Researcher: The target is an XRE family transcriptional regulator, possibly just one domain, and the binder is a nanobody.
Target sequence: MDKDLAHRNILSRFYQALDDLIAKKIIRGVNTYCRLYGIDRRNLTKQREDLSRSIFDVSWLVPLVSVYNISATWLLTGTGEMYT
Starting nanobody: QVQLVETGGGLVQTGGSLRLSCKASGRVSSSVYMGWFRQAPGKERDFVAKIIWLVGTTTYADSVKGRFTISRDNASNMVYLLMNNLKPEDTAVYYCAAGRSAYGDGNSASEYDYWGQGTQVTVSS

Predicted complex (target, then binder):
């Protein structure tokens, strides 16, 4: 497994799902997601600017899956639908 | 698709305590906020307390801070409001509510999608 490619693809899908929730007005913005779930907004922004960085915390994924119905399988593998 | 049922209201003397319970059922895990609101006769539903369901972070209206405690039990899908040092101005119908949107800050009744029937709390002087 190419670990760098898997890392970047998972993060790309994370930001895609977050953007989709914001576009649907389920979440007001990135700052709201960070404030609700205790995420450093600067780290989330820096990670977005360079997907190869290792400042990502796996816990950033948890609210998408447990609250917002994003598929864990889709997030990790890209297969299936984005929403469950 | 969240059903909420409040219990635990009643008549209590000034300075007394009550604990309200809210049983949640349905798709509870999709809730962003769970909260308590109250409505006195002739007034709007006012924010009392909320909890961010996933992480447990709590927020209180200034008027109840230090006297009321919101808590949750994930295993039983229960939300509680422990009310200490009750005052006559706390007299109201108390409502449990669930909100599925993170668009607002969760402090307005209009942000909540599901509501219980309410339970009366009366604080006598």
């Amino acid at each position: 497994m190419d670990k760098d490619l898997a890392h970047r693809n998972i993060l790309s899908r994370f930001y895609q799902a977050l953007d989709d929730l914001i576009a649907k007005k389920i979440i007001r913005g990135v700052n709201t997601y960070c404030r609700l779930y205790g995420i450093d907004r600067r780290n989330l922004t820096k990670q977005r600017e360079d997907l190869s960085r290792s400042i990502f915390d796996v816990s950033w994924l948890v609210p998408l899956v447990s609250v917002y119905n994003i598929s864990a399988t889709w997030l990790l593998t890209g297969t299936g639908e984005m929403y469950t | 698709q969240v059903q909420l049922v409040e219990t635990g209201g009643g008549l209590v003397q000034t300075g007394g305590s009550l604990r309200l319970s809210c049983k949640a059922s349905g798709r509870v895990s999709s809730s962003v906020y769970m909260g308590w609101f109250r409505q006195a006769p002739g007034k709007e539903r006012d924010f009392v307390a909320k909890i961010i369901w996933l992480v447990g972070t709590t927020t209180y209206a200034d008027s109840v801070k230090g006297r009321f405690t919101i808590s949750r039990d994930n295993a039983s899908n229960m939300v509680y409001l422990l009310m200490n040092n009750l005052k006559p101005e706390d007299t109201a119908v108390y409502y449990c509510a669930a909100g599925r949107s993170a668009y607002g800050d969760g402090n307005s009744a209009s942000e909540y999608d599901y509501w219980g029937q309410g339970t009366q709390v009366t604080v006598s002087s």
With each chain numbered sequentially, where is the site?

Modeller: It spans the target's helical residues, including Leu36, Tyr37, Pro63 and Val67, and loop residues Lys25 to Arg28, Tyr68 and Asn69. The nanobody's CDR1 and CDR2 meet a largely hydrophobic surface, while CDR3 pairs backbones with target Ile26. Every structure and binding change here is computed, not measured.

Researcher: What does the first round's mutation, I52F in CDR2, do?

Modeller: It is predicted to weaken binding sharply. Binder Ile52 rests against target Leu36, but phenylalanine yields no reliable pose, perhaps because its ring needs more room.

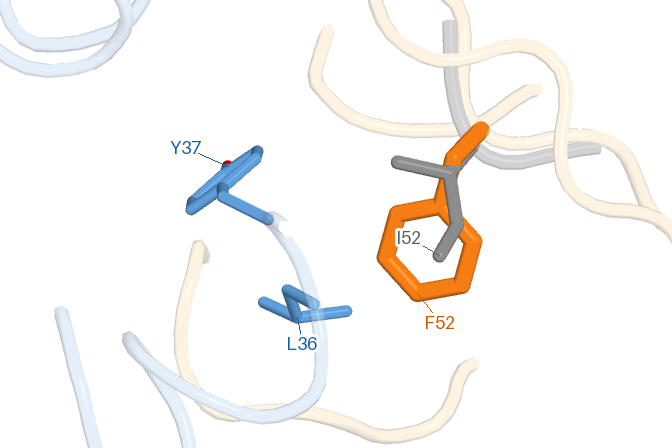
I52F overlaid on the earlier pose near Leu36 and Tyr37, with the old side chain gray, the new orange and target residues blue. In every panel, a dashed line is a polar contact in that particular model; the text counts only contacts that most of the models share.

Researcher: And S101I, in CDR3?

Modeller: Predicted binding is essentially unchanged. Isoleucine leans on target Ile26, which serine only grazed, but binder Tyr103 loses its backbone hydrogen bond to Ile26. The effects may cancel.

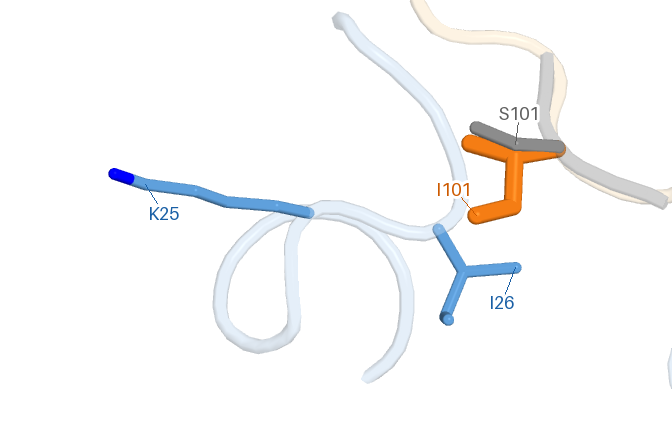
S101I beside target Lys25 and Ile26.

Researcher: What about I52V, G99K and S101N together?

Modeller: They are predicted to strengthen binding, giving a new running best. The smaller Val52 still meets target Leu36, and Lys99 in CDR3, like glycine, has no lasting target contact. Asn101 settles against target Ile26, while binder Tyr103 loses its backbone bond there. No single mutation can take the credit.

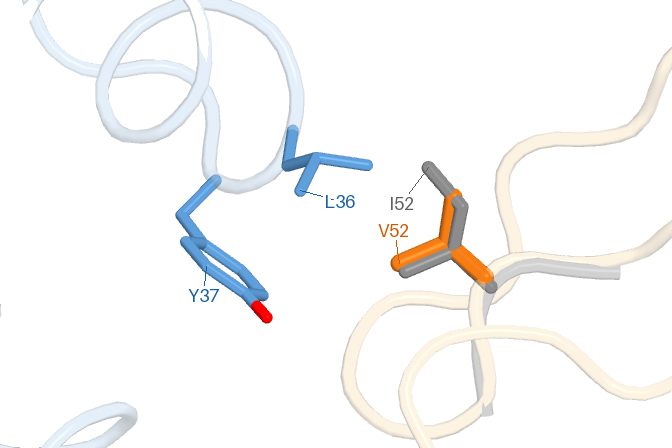
I52V near target Leu36 and Tyr37.

Researcher: On that design, S31W in CDR1 with N101L and A102W in CDR3?

Modeller: Modelled binding weakens greatly, and no dependable pose emerges. Binder Ser31 skimmed target Val67, Asn101 lay against Ile26, and Ala102 touched Ile27 while bonding to the Ile26 and Arg28 backbones. The added bulk may not fit, though the culprit is unclear.

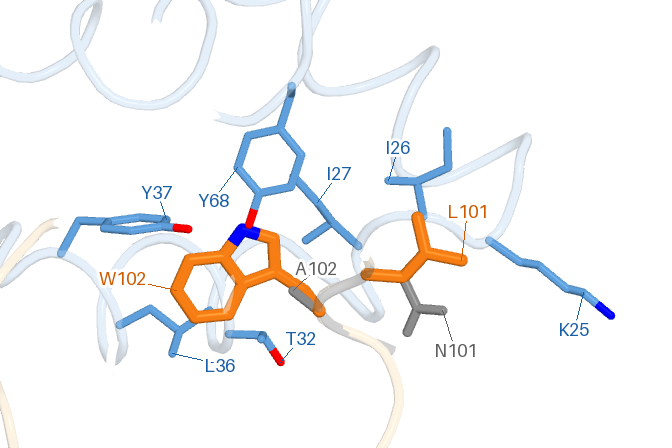
A102W and N101L overlaid on the earlier pose near target Ile26, Ile27 and Leu36.

Researcher: L54Y, in CDR2?

Modeller: Expect much weaker binding. Binder Leu54 nestles among target Tyr37, Pro63 and Val67, whereas tyrosine leaves the pose uncertain. A flexible aliphatic group may suit this patch better than a rigid ring.

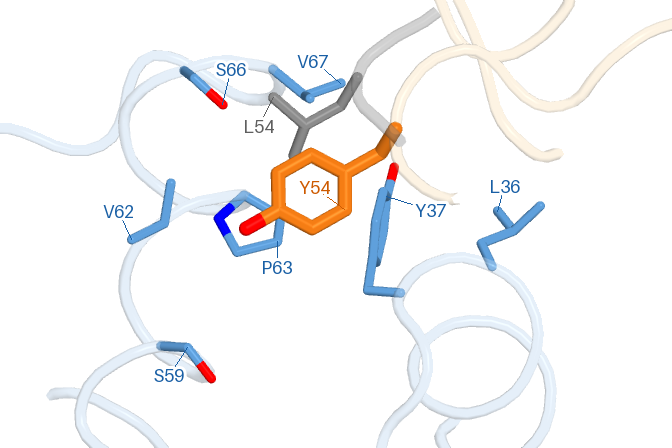
L54Y among target Tyr37, Pro63 and Val67.

Researcher: How does V32I in CDR1 fare?

Modeller: It is predicted to weaken binding severely. Binder Val32 sits against target Leu36 and Tyr68, and with just one more carbon the nanobody cannot be placed reliably.

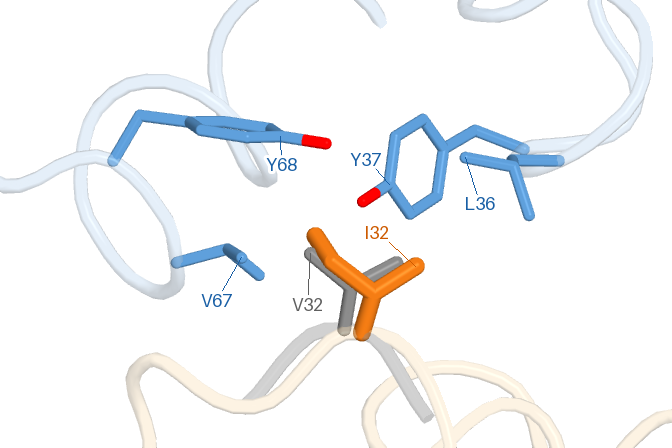
V32I near target Leu36 and Tyr68.

Researcher: And V32L?

Modeller: Predicted binding again weakens steeply, with no trustworthy pose. Leucine branches differently from isoleucine but is equally large, suggesting that space by target Leu36 and Tyr68 is limited.

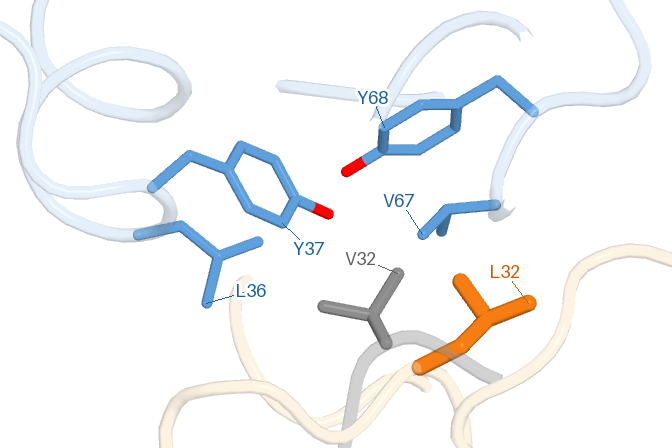
V32L near target Leu36 and Tyr68.

Researcher: What does G104D in CDR3 do?

Modeller: It is predicted to strengthen binding and joins the running best. Neither glycine nor aspartate holds a steady target contact, but binder Tyr103 regains its backbone bond to target Ile26. Aspartate may steady the loop or complement the target's basic Lys25 and Arg28 from a distance.

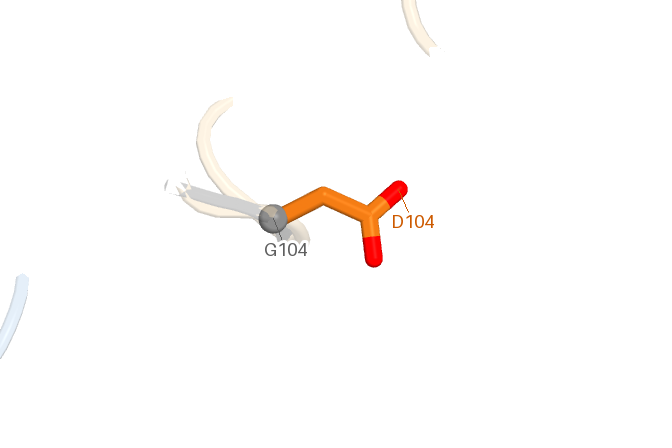
G104D, with no target residue close enough to draw.

Researcher: Then N101P?

Modeller: The prediction is far weaker binding. Binder Asn101 lay against target Ile26, while proline gives no credible pose. Its ring restricts the backbone and removes an amide hydrogen, which could distort CDR3.

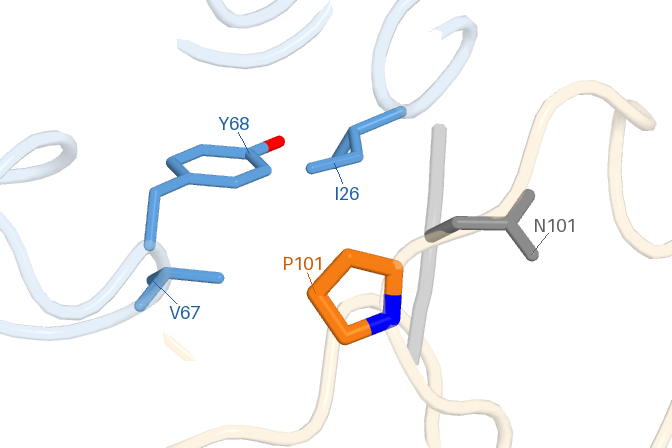
N101P near target Ile26, Val67 and Tyr68.

Researcher: A102K, next door?

Modeller: That is predicted to weaken binding drastically, leaving the pose unresolved. Binder Ala102 tucks its methyl against target Ile27 amid the backbone pairing, probably a poor place for a long, charged chain.

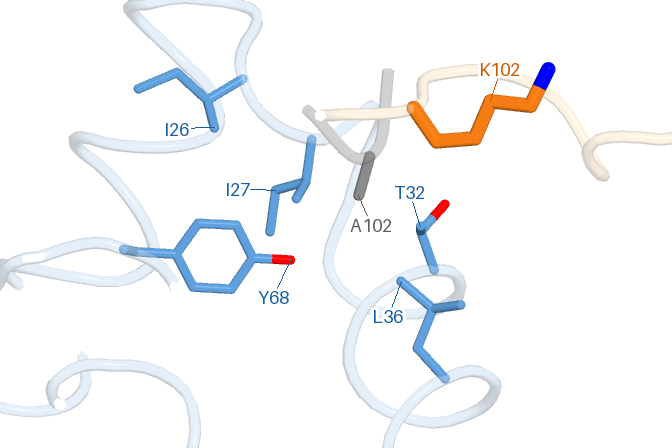
A102K near target Ile26, Ile27 and Leu36.

Researcher: What about S29N in CDR1?

Modeller: Computed binding stays about level, so the running best stands. Serine and asparagine both merely brush target Ser66 and Val67, consistent with a peripheral position.

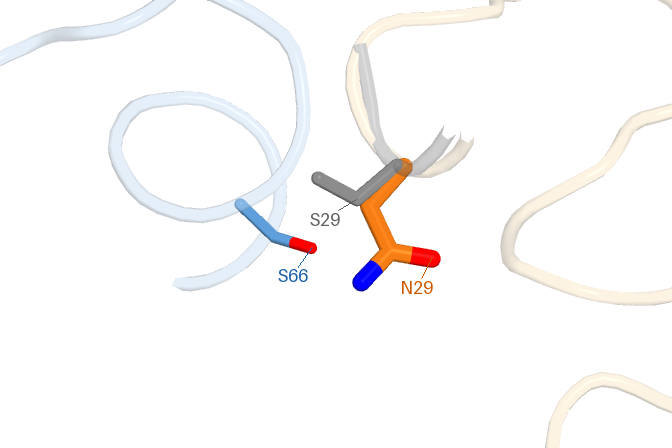
S29N beside target Ser66.

Researcher: Now S29G, L54V and Y103H, one in each CDR?

Modeller: Together they are predicted to weaken binding substantially. Binder Gly29 stays peripheral, and the shorter Val54 keeps target Tyr37 but loses Pro63 and Val67. His103 retains target Lys25 and the Ile26 bond, trading packing against Arg28 for a backbone hydrogen bond. Binder Val55 gains contact with target Tyr37, and binder Asp105 forms a salt bridge with Arg28. Lost packing may outweigh these gains, but no mutation is isolated.

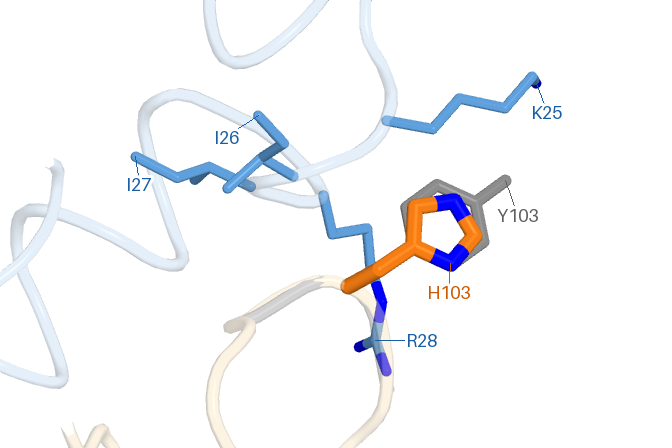
Y103H beside target Lys25 to Arg28.

Researcher: And L54E and V55D in CDR2, with Y103H?

Modeller: Binding weakens heavily in the prediction, and no convincing pose remains. Acids replace binder Leu54, in its hydrophobic patch, and Val55, which skirted target Leu36 and Tyr37. Burying charge is costly, though replacing binder Tyr103 against target Lys25 and Arg28 may also matter.

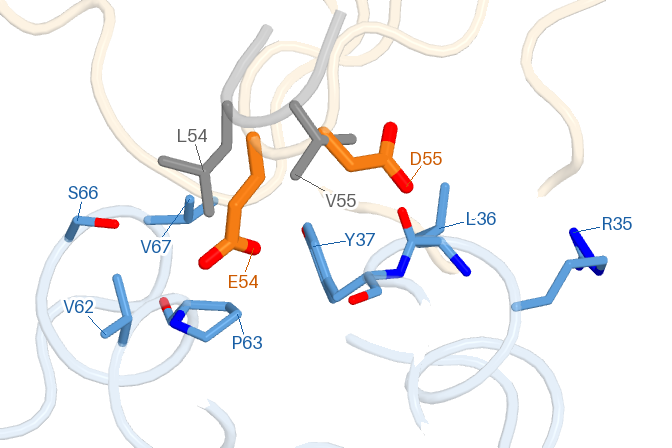
L54E and V55D overlaid on the earlier pose near target Leu36, Tyr37, Pro63 and Val67.

Researcher: What happens with N101G?

Modeller: It is predicted to strengthen binding and is carried forward. Glycine only grazes target Ile26, where asparagine pressed against it, so contacts don't explain the gain. Backbone freedom may help CDR3 settle, which would also fit the proline result.

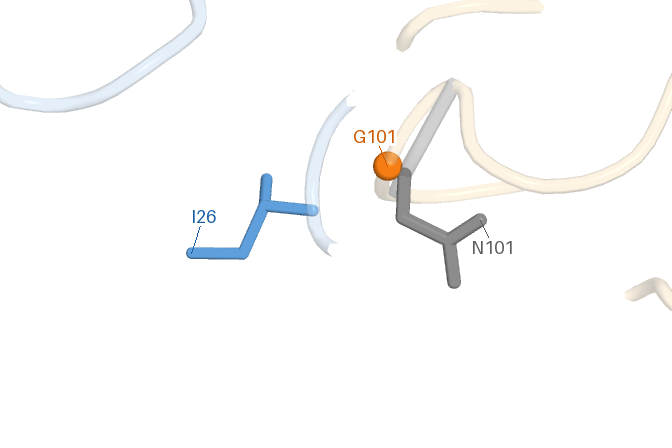
N101G beside target Ile26.

Researcher: L54W on that running best?

Modeller: Modelled binding weakens markedly. Tryptophan keeps leucine's partners and adds target Val62 and Ser66, while binder Val55 gains Leu36 and Tyr37, and binder Ala102 gains Tyr68. However, binder Val32 loses target Tyr68, and Ala102 loses its backbone bond to Arg28. The large ring seems to unsettle the wider fit.

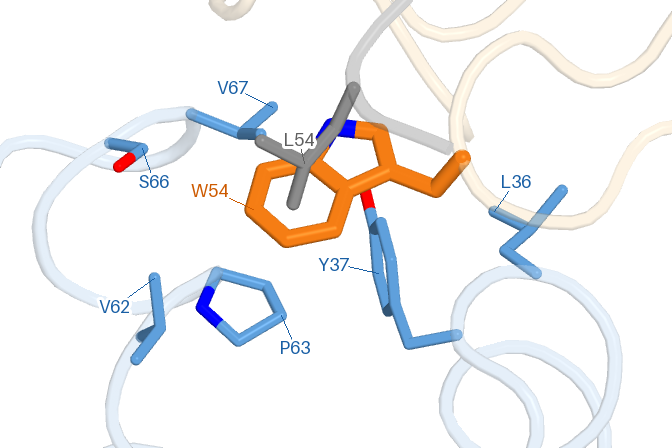
L54W among target Tyr37, Val62, Pro63, Ser66 and Val67.

Researcher: K99Q, R100L and N107D, all in CDR3?

Modeller: These are predicted to weaken binding considerably. Binder Arg100 lightly touched target Asn69, and none of the replacements makes a steady contact, so contacts explain little. The shift toward negative charge or an altered loop shape might be responsible.

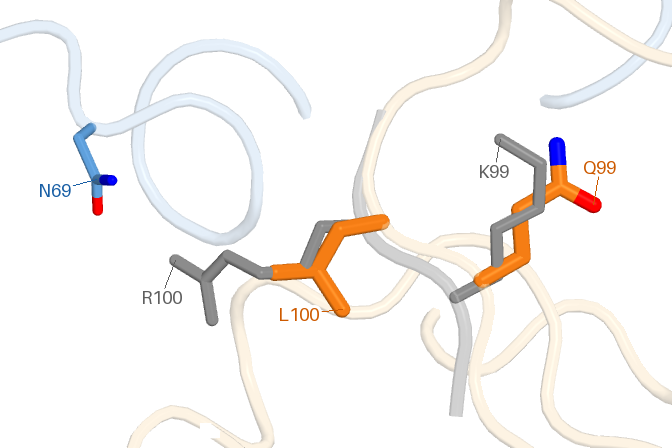
R100L and K99Q near target Asn69.

Researcher: What does L54Y do now that Asp104 and Gly101 are present?

Modeller: It is still predicted to weaken binding, though less severely. Tyrosine keeps target Tyr37 and Pro63 but swaps Val67 for Val62, and binder Val55 gains Leu36 and Tyr37. Leucine again appears the better shape.

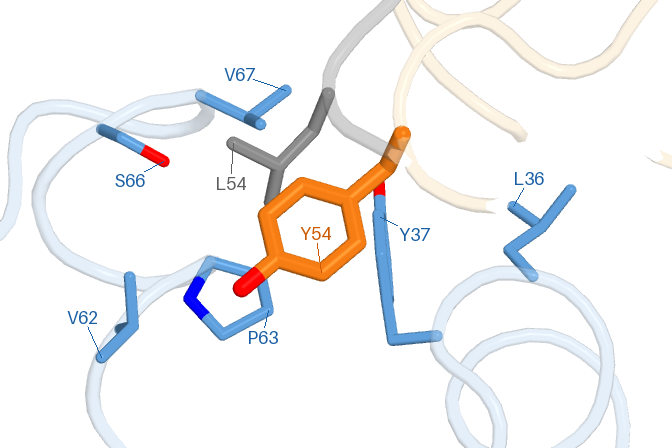
L54Y near target Tyr37, Val62, Pro63 and Val67.

Researcher: How about A102D?

Modeller: Predicted binding weakens a great deal. Aspartate keeps the target Ile26 bond and Ile27 contact, reaches Thr32 and Leu36, and uses its side chain to bond the Arg28 backbone. Meanwhile binder Val32 and Val52 lose target Leu36, and binder Tyr103 loses its Ile26 bond. The carboxylate apparently intrudes on hydrophobic packing.

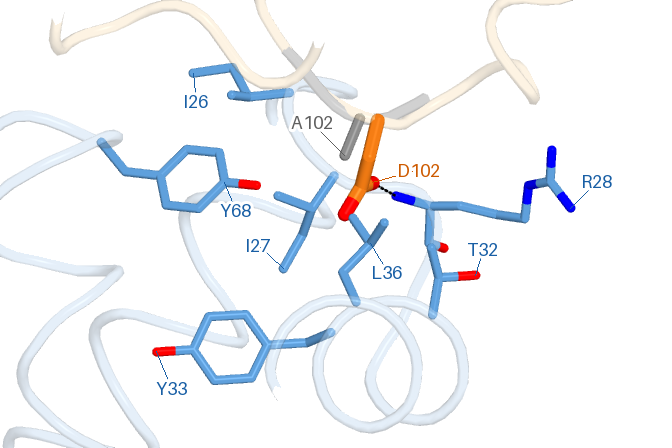
A102D among target Ile26, Ile27, Arg28, Thr32 and Leu36.

Researcher: And D104R?

Modeller: It is predicted to weaken binding strongly. Binder Asp104 sat at the fringe of target Arg28, whereas arginine makes no stable contact and the pose shifts. Repulsion between positive charges is a plausible cause.

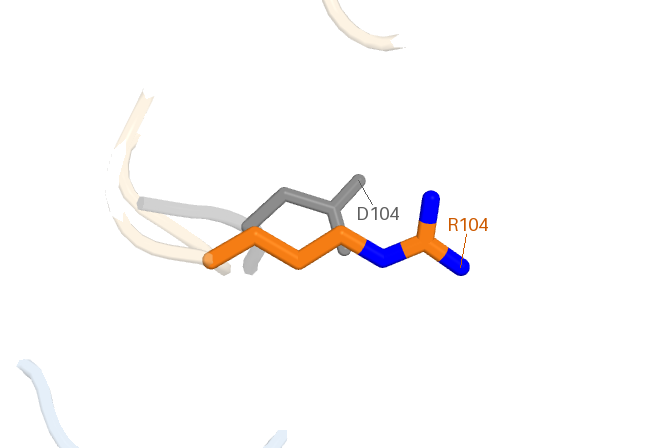
D104R, with the old binder overlaid on the new pose and no target residue close enough to draw.

Researcher: Which design is best overall?

Modeller: The one from round 14, carrying I52V, G99K, S101G and G104D relative to the start. It is predicted to bind far more strongly, with a confidently modelled interface.
Final sequence: QVQLVETGGGLVQTGGSLRLSCKASGRVSSSVYMGWFRQAPGKERDFVAKIVWLVGTTTYADSVKGRFTISRDNASNMVYLLMNNLKPEDTAVYYCAAKRGAYDDGNSASEYDYWGQGTQVTVSS

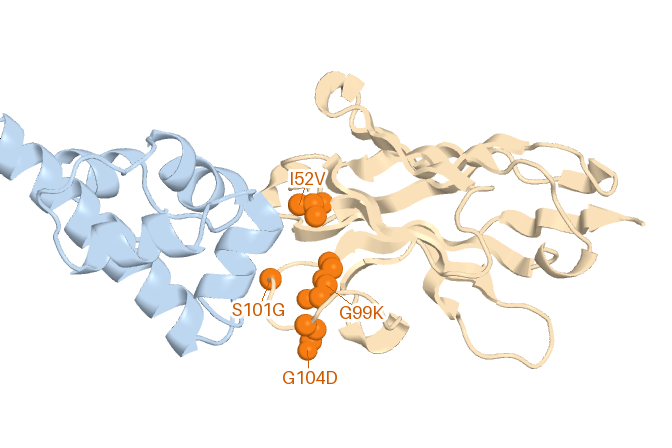
The final complex, with the target pale blue, the binder pale orange and side chains differing from the start as orange spheres.

Researcher: So what does this target want from a binder?

Modeller: The predictions favor closely fitting hydrophobic side chains. Binder Val32, Tyr33 and Val52 gather around target Leu36, with Val32 also meeting Tyr68, and binder Leu54 covers target Tyr37, Pro63 and Val67. In CDR3, they favor a small Ala102 against target Ile27, and retain Tyr103 against Lys25 and Arg28, with both residues hydrogen bonding to the Ile26 to Arg28 loop. Flexible Gly101 and acidic Asp104 help despite little direct contact. They disfavor larger residues at binder position 32, rings at 52 and 54, proline at 101, long or charged side chains at 102, and arginine at 104. Extra contacts are no advantage when they disturb this fit.